Designing a nanobody against a MORN repeat protein

The target was a MORN repeat protein from Rhodobacterales, possibly a single domain of it: MMRPLALALCGLAAPLAAQAEQPLTAAEFEARVTGLTLSYENGGRPYGAERYEPGRRVTWSDLDGDCLEGEWFEQAGEICFAYEDGTPLQCWRFYDEGGSLRAVFSEAGGTTLYHTETRDEPLECRGPEVGV

The starting nanobody, numbered sequentially along its chain, was: EVQLLESGGGEVQPGGSLRLSCAASGFTFSDNSMSWYRQAPGKQREWVSVISRKGNTYYAESVKGRFTISRDNAKNTLYLQMSSLRAEDTAVYYCAKRKKFFPFGAEYWGQGTLVTVKP

Modelled complex:
């Protein structure tokens, strides 16, 4: 007679490990943005809006409607933008934060932009209405 | 060459008002958005407000409802009407114009005008 008590191992509910925050892959980013116009800001300051088209085409508009056309592609796990005016290549990491995007610039001193509005309409870029 | 000349700073009591002006030259003023920034002692410069070429206005949350940005295109002048001033509004205020190229920090600004809100 008779039994030592077996210690029941309580099932270990592992404490949550916060999953390491992962930037969007190119496929995830493409699915998220194509066909949309997204406005970007930091701290309430509007920076501009980007229109995303099929074929990874983009149009950036600043606050005054001065537009740059370009394309995006994946490089080294980042989403990189090449604009047609010779602007240096810009590479960003995008994070989906509950339906809003956060974009972190890759260079030292990295700036963050936050997606604030989504529209289905293309951008309106200013024409030569002043100088024509 | 772009030139931006701020004026209208000074000392004021809490709850008081000031109007800042910025005289602009060297570019087509009416074609450009114009901004105000400020820098408190020991802090990084922070954005305060912007007005687009079409007159749409935007404000930092800390000043919304108290500050009003405006422009007079005939005079090439940008304004900031500040009211309900608080001690935390004490700073050097800068008028700014963005360079057209993206990205960040590429702005022209003046030498600034000091606003002091007495404790």
């Amino acid at each position: 007679m008779m039994r030592p008590l077996a210690l029941a191992l309580c099932g270990l509910a592992a404490p949550l490990a916060a999953q390491a925050e992962q930037p969007l892959t190119a496929a995830e980013f493409e699915a998220r943005v194509t066909g949309l116009t997204l406005s970007y800001e930091n701290g309430g300051r509007p920076y501009g809006a980007e229109r995303y088209e099929p074929g990874r085409r983009v149009t950036w508009s600043d606050l005054d409607g001065d537009c740059l056309e370009g394309e995006w592609f994946e490089q080294a796990g980042e989403i990189c933008f090449a604009y047609e005016d010779g602007t240096p290549l810009q590479c960003w990491r995008f994070y989906d934060e509950g339906g809003s995007l956060r974009a972190v610039f890759s260079e030292a001193g990295g700036t963050t932009l936050y997606h604030t509005e989504t529209r289905d309409e293309p951008l309106e870029c200013r024409g030569p209405e002043v100088g024509v | 060459e772009v030139q931006l000349l701020e004026s209208g700073g000074g000392e004021v009591q809490p709850g008081g008002s000031l109007r800042l002006s910025c005289a602009a030259s060297g570019f087509t003023f009416s074609d450009n958005s114009m901004s105000w920034y400020r820098q408190a002692p020991g802090k990084q410069r922070e954005w305060v407000s912007v007005i687009s070429r079409k007159g749409n206005t935007y404000y930092a949350e800390s000043v919304k409802g108290r500050f009003t940005i405006s422009r007079d295109n005939a005079k090439n002048t940008l304004y900031l009407q500040m009211s309900s001033l608080r001690a935390e509004d004490t700073a050097v205020y800068y008028c700014a114009k963005r360079k057209k190229f993206f990205p960040f920090g590429a702005e022209y600004w003046g030498q600034g005008t000091l606003v002091t809100v007495k404790p």

All the structures and binding effects described here were computed, and none was measured.

The first mutant, Y58V+F102Q, underperformed the starting design in silico. The binder's Y58, in CDR2, had rested against target P46, while F102 in CDR3 had no steady partner. A short valine may have covered the proline less well, but the mutant could not be placed reliably on the target, and neither replacement could be blamed alone.

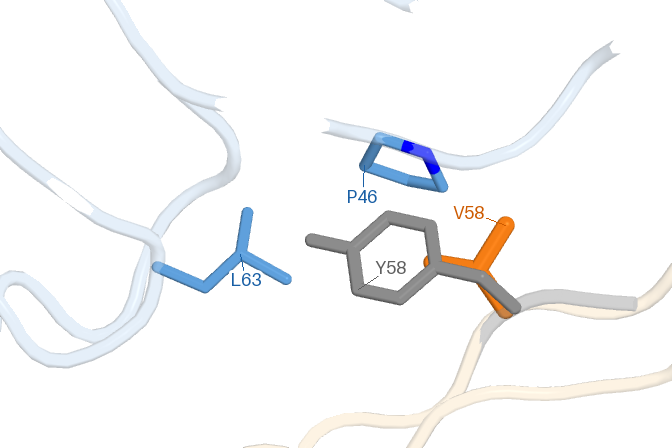
Y58V beside target P46 and L63, with the old side chain in gray, the new one in orange and target residues in blue. Here and below, any dashes link polar atoms that lie close in one sampled model; some don't hold up in repeat predictions, and the text doesn't count them.

With S33K+F102Y, predicted affinity decreased sharply. The binder's S33, in CDR1, had hydrogen-bonded to target D64 through both backbone and side chain. Lysine complements an aspartate in charge, but it may have been too long for this spot. No dependable binding geometry emerged to test that idea.

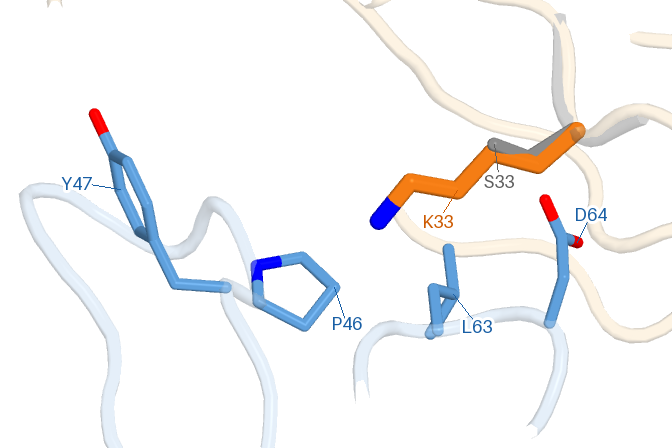
S33K laid onto the earlier pose, near target P46, Y47, L63 and D64.

F102Y+F104T was predicted to be damaging. In CDR3, F104 had nestled among target Y47, W92, T111 and L113, a largely aromatic and hydrophobic patch. A small, polar threonine probably could not substitute for the ring, although the mutant's placement was uncertain and position 102 had changed too.

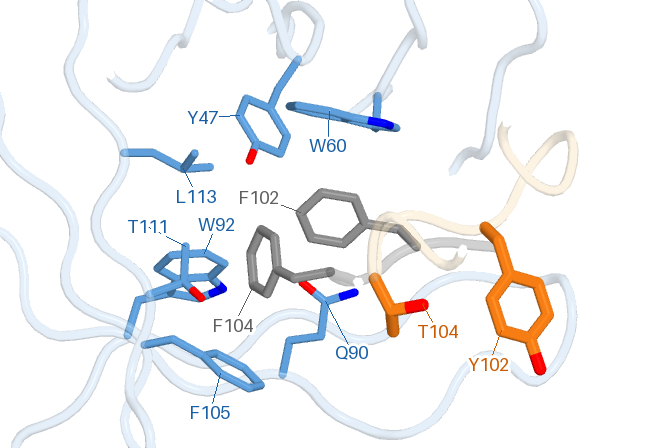
F102Y+F104T laid onto the earlier pose, near target Y47, W92, T111 and L113.

The single replacement S52G underperformed the start by a wide margin in silico. This CDR2 serine had only grazed target L63 and D64, so its contacts hardly explained the loss, and the mutant gave no trustworthy complex. Glycine may have made the loop too flexible.

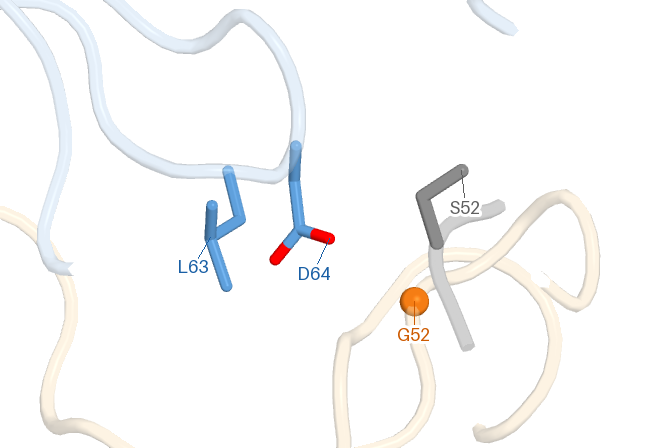
S52G beside target L63 and D64.

S33N+S52L was predicted to be severely damaging. Both binder serines had sat by target D64, with S33 supplying hydrogen bonds. Larger side chains might have crowded the aspartate, but no clear binding mode was found. The starting design remained the current lead.

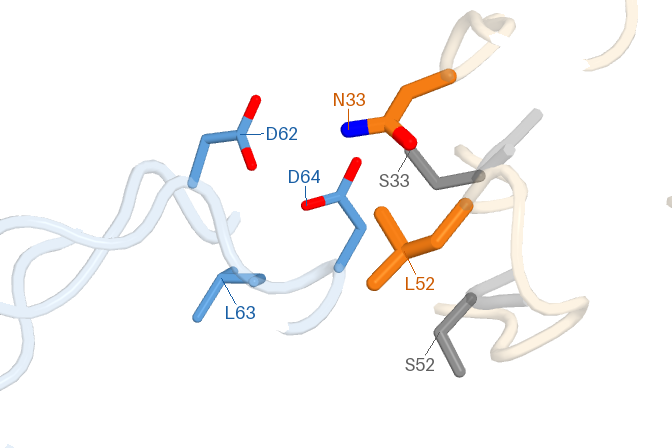
S33N+S52L near target D62, L63 and D64.

R98E+F102P, both in CDR3, outperformed the start in silico and became the current lead. The binder's R98 had stood close to target R45, positive against positive, and glutamate turned that pairing into a salt bridge. Where F102 had lacked a partner, proline lay against target T87 and Q90. The binder also shifted: CDR1 gave up hydrogen bonds to target D64 and R126, while in CDR2, S52 gained a hydrogen bond to target D64 and R53 formed salt bridges with target D62 and D64. Relief of repulsion was a plausible cause, but the two replacements were never tested separately.

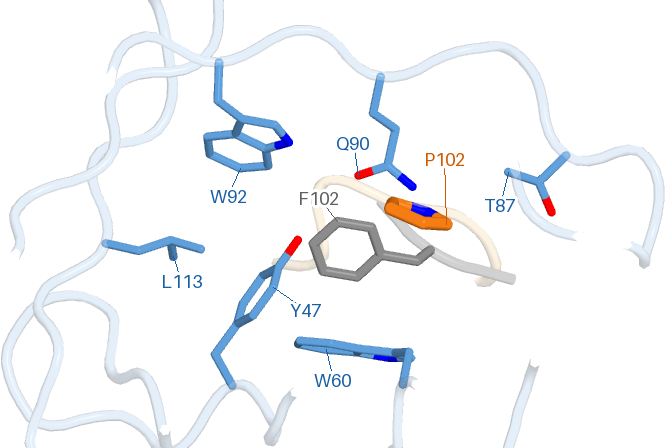
F102P among target Y47, W60, T87, Q90 and W92.

On that new background, Y58M+F104V decreased predicted affinity. Methionine kept the binder's contact with target P46 but lost the tyrosine's packing against target L63 and its hydrogen bond to that residue's backbone. Valine, like F104, still touched target Y47 and made a backbone hydrogen bond to it. Losing either ring could have been responsible.

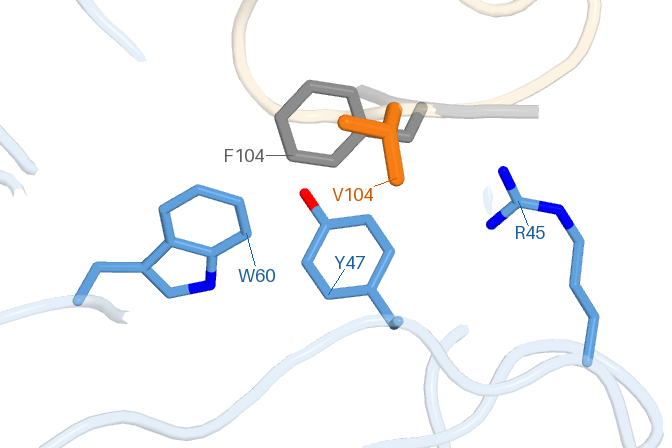
F104V near target R45, Y47 and W60.

The CDR3 mutant F101V+P103T underperformed the current lead in silico. F101 had only brushed target T87, and valine reached target Y83. P103 had lain against target W92, F105 and T111, whereas threonine met target Q90 in a shifted complex. The loop may have missed proline's rigidity or its aromatic neighbors, though the effect of valine could not be separated.

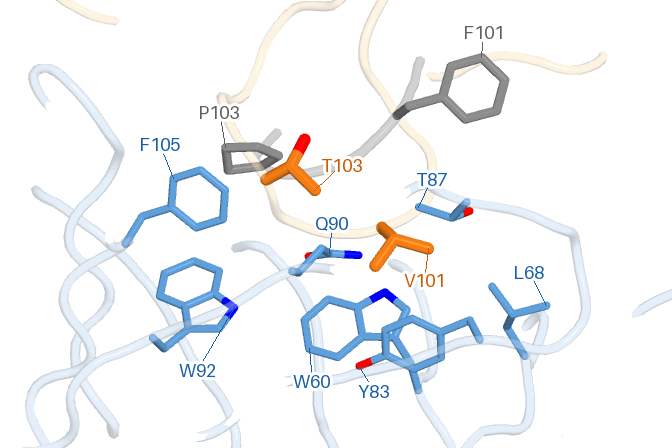
F101V+P103T near target Y83, T87, Q90, W92 and F105.

Predicted affinity decreased steeply for S52H+K54N. In CDR2, S52 and the backbone of K54 had hydrogen-bonded to target D64, and the lysine had formed a salt bridge with target D66. The mutant could not be positioned with any certainty. Removing a positive charge and adding bulk beside this acidic stretch were both plausible causes.

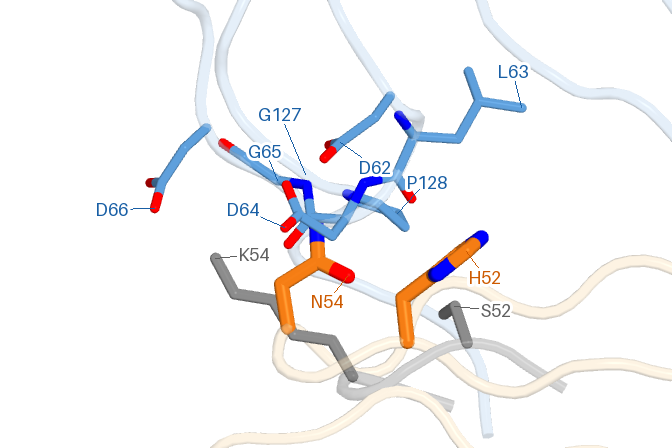
S52H+K54N beside target D62, L63, D64 and D66.

K54P+Y58L was predicted to be highly damaging. Proline has neither the charge that binder K54 had offered target D66 nor a backbone NH to donate to target D64, and leucine lacks the hydroxyl that Y58 had offered the backbone of target L63. This was chemical inference only, since no reliable complex was obtained.

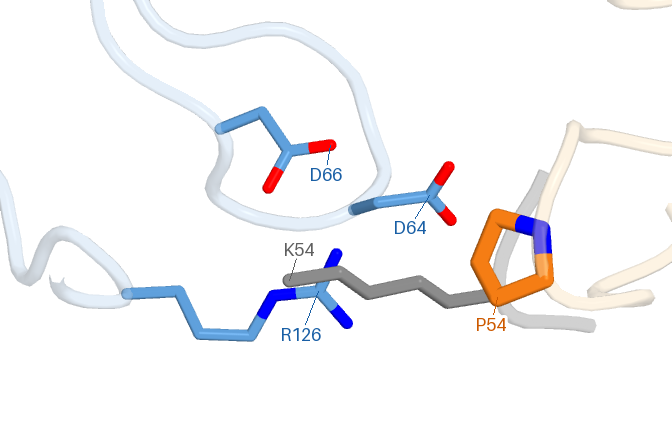
K54P near target D64, D66 and R126.

S52Y+Y58L was predicted to be tolerated, about level with the current lead, and was not carried forward. The binder's new Y52 traded a hydrogen bond to target D64 for packing against L63 and D64. Its L58 still touched target P46 and L63, without the hydrogen bond. Elsewhere, framework Y37 gained a hydrogen bond to target R45 and binder R53 lost its bridge to target D62, so gains and losses may have cancelled.

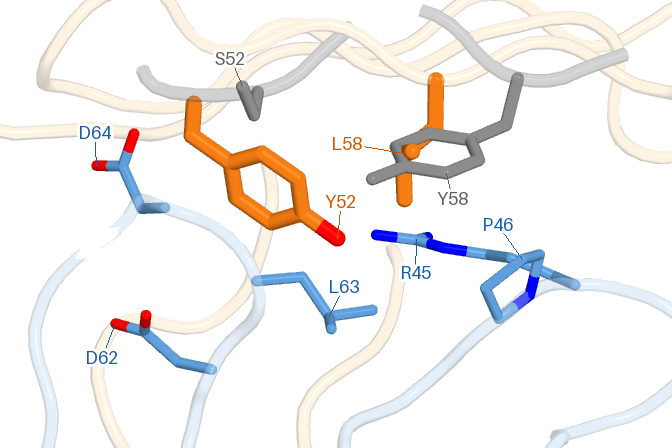
S52Y+Y58L near target R45, P46, L63 and D64.

F104L on its own decreased predicted affinity. Leucine preserved both the packing and the backbone hydrogen bond with target Y47, although binder V50 and N56 lost contacts with target L63. The local contacts did not explain the result, but it suggested that a flat aromatic ring suited this site better than a branched chain.

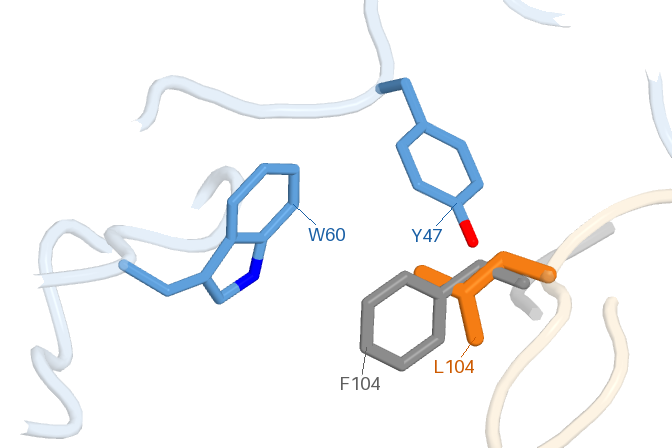
F104L beside target Y47 and W60.

G105T left predicted affinity essentially unchanged, and the current lead stood. This CDR3 glycine had made no lasting contact, whereas threonine touched target G110. Binder F104 also reached target L113, but contacts lost at target L63 and T87 perhaps offset those gains.

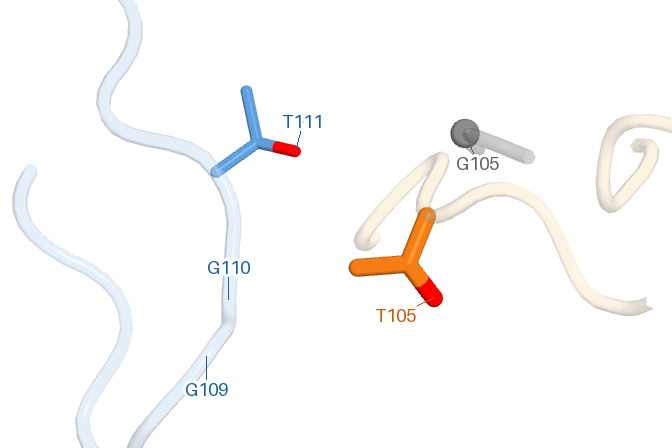
G105T near target G109, G110 and T111, with the old binder laid onto the new pose.

Tried alone, S52Y underperformed in silico. The tyrosine leaned on target L63 and D64 and hydrogen-bonded to the backbone of target P46. However, target D64 lost its hydrogen bonds from binder S52 and N56 and its salt bridge with binder R53. Because S52Y+Y58L had been tolerated, leucine at 58 apparently compensated for tyrosine at 52, perhaps by leaving it more room.

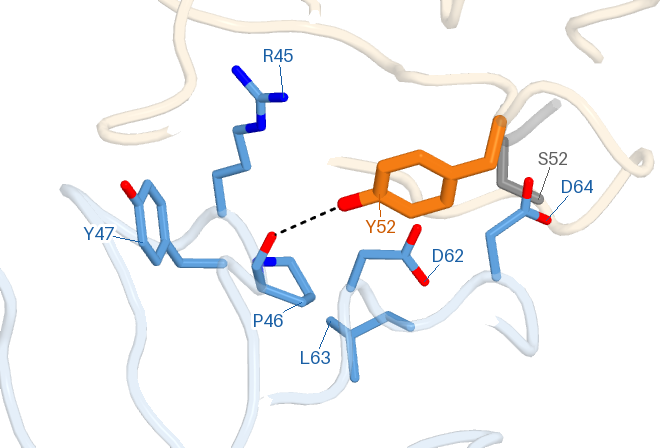
S52Y among target P46, D62, L63 and D64.

Y58R+P102S was predicted to be damaging. Arginine kept the binder's packing against target P46 and L63 but not the hydrogen bond. Serine gave up the proline's contacts with target T87 and Q90 and merely skimmed target Y47. The binder moved as well, possibly because CDR3 had loosened, though either replacement could have caused the decline.

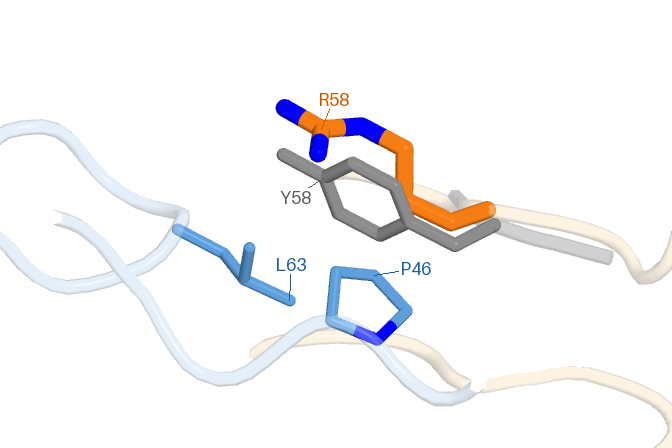
Y58R beside target P46 and L63.

P103L+G105W roughly matched the current lead in silico and was set aside. Leucine lost the proline's contacts with target W92, F105 and T111, while tryptophan spread over target G109, G110 and T111 and hydrogen-bonded to the G109 backbone. Binder F101 also reached target W60 and Y83. One set of contacts seemed to have substituted for another.

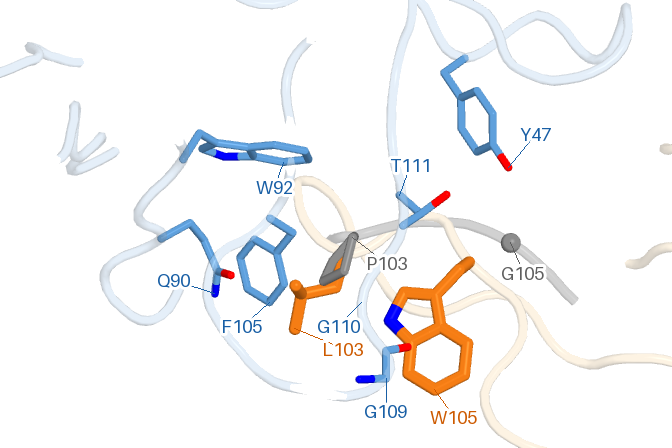
P103L+G105W near target W92, F105, G109, G110 and T111.

A106I was predicted to be advantageous and joined R98E+F102P in the current lead. Neither alanine nor isoleucine at this CDR3 position made steady contact with the target, and some contacts elsewhere disappeared, so the interface offered no explanation. The larger, branched side chain may have helped support the loop.

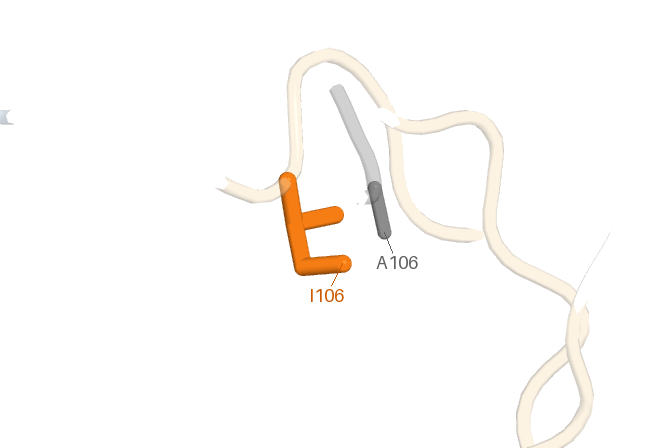
A106I, with no target residue close enough to be drawn.

With P103D+G105D, predicted affinity increased over the current lead, and both replacements were kept. Binder P103 had touched target F105 and G110, and both P103 and G105 had made backbone hydrogen bonds to target T111. Afterwards, D103 had no steady partner and D105 only grazed target Y47. The gains lay nearby, where binder F101 settled against target W60 and Y83 and binder P102 regained target T87. The aspartates therefore probably acted indirectly, through the arrangement of the loop, and their separate shares remained unknown.

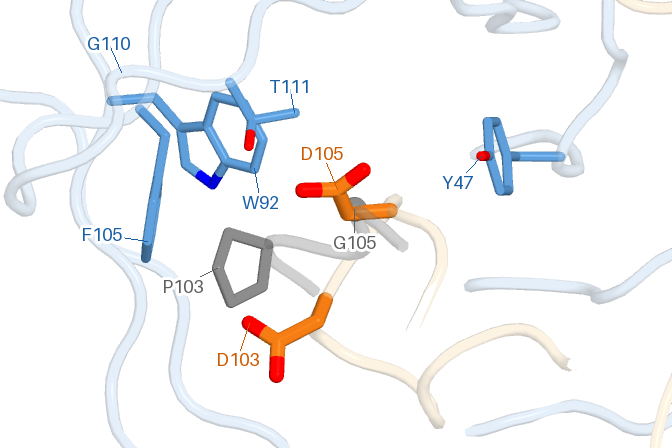
P103D+G105D near target Y47, W92, F105, G110 and T111.

The best design overall thus carried R98E+F102P+P103D+G105D+A106I. It far outperformed the start in silico, and its interface was modelled with confidence.

Its sequence was: EVQLLESGGGEVQPGGSLRLSCAASGFTFSDNSMSWYRQAPGKQREWVSVISRKGNTYYAESVKGRFTISRDNAKNTLYLQMSSLRAEDTAVYYCAKEKKFPDFDIEYWGQGTLVTVKP

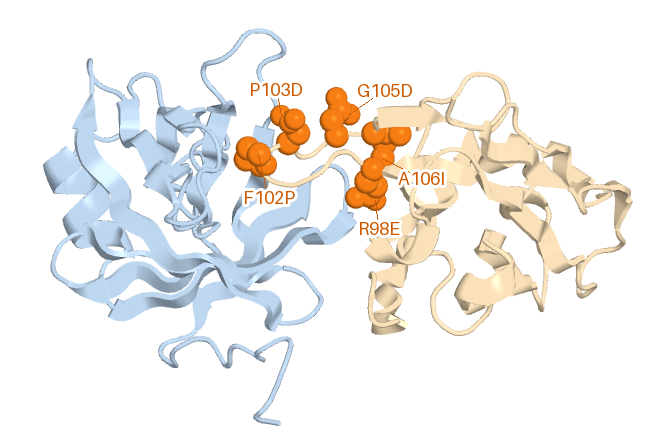
The whole final complex, with the target in pale blue, the binder in pale orange and side chains that differ from the start as orange spheres.

What, then, did this target want from a binder? The predictions favored complementary charge in two places. Binder E98 faced target R45, while the positive R53 and K54 of CDR2 engaged the target's acidic D62, D64 and D66, supported by hydrogen bonds from the binder's small, polar S52 and N56.

They also favored rings on the hydrophobic surfaces. Binder W47 covered target G44, R45 and P46, with V50 alongside, and binder Y58 covered target P46 and L63. In CDR3, F101 lay against target W60, L68, Y83 and T87, P102 against target T87 and Q90, and F104 against target Y47, W60, W92 and L113. Isoleucine at 106 and the aspartate pair at 103 and 105 were preferred despite little direct contact.

The predictions argued against replacing F104 with an aliphatic side chain and against glycine at binder position 52. Bulk at 52 was tolerated only as tyrosine paired with Y58L, which was also the only tolerated loss of Y58. Mutants that removed the charge of K54, enlarged S33 or replaced F101 or P102 fared poorly too, although each carried a second replacement, so those warnings were less certain.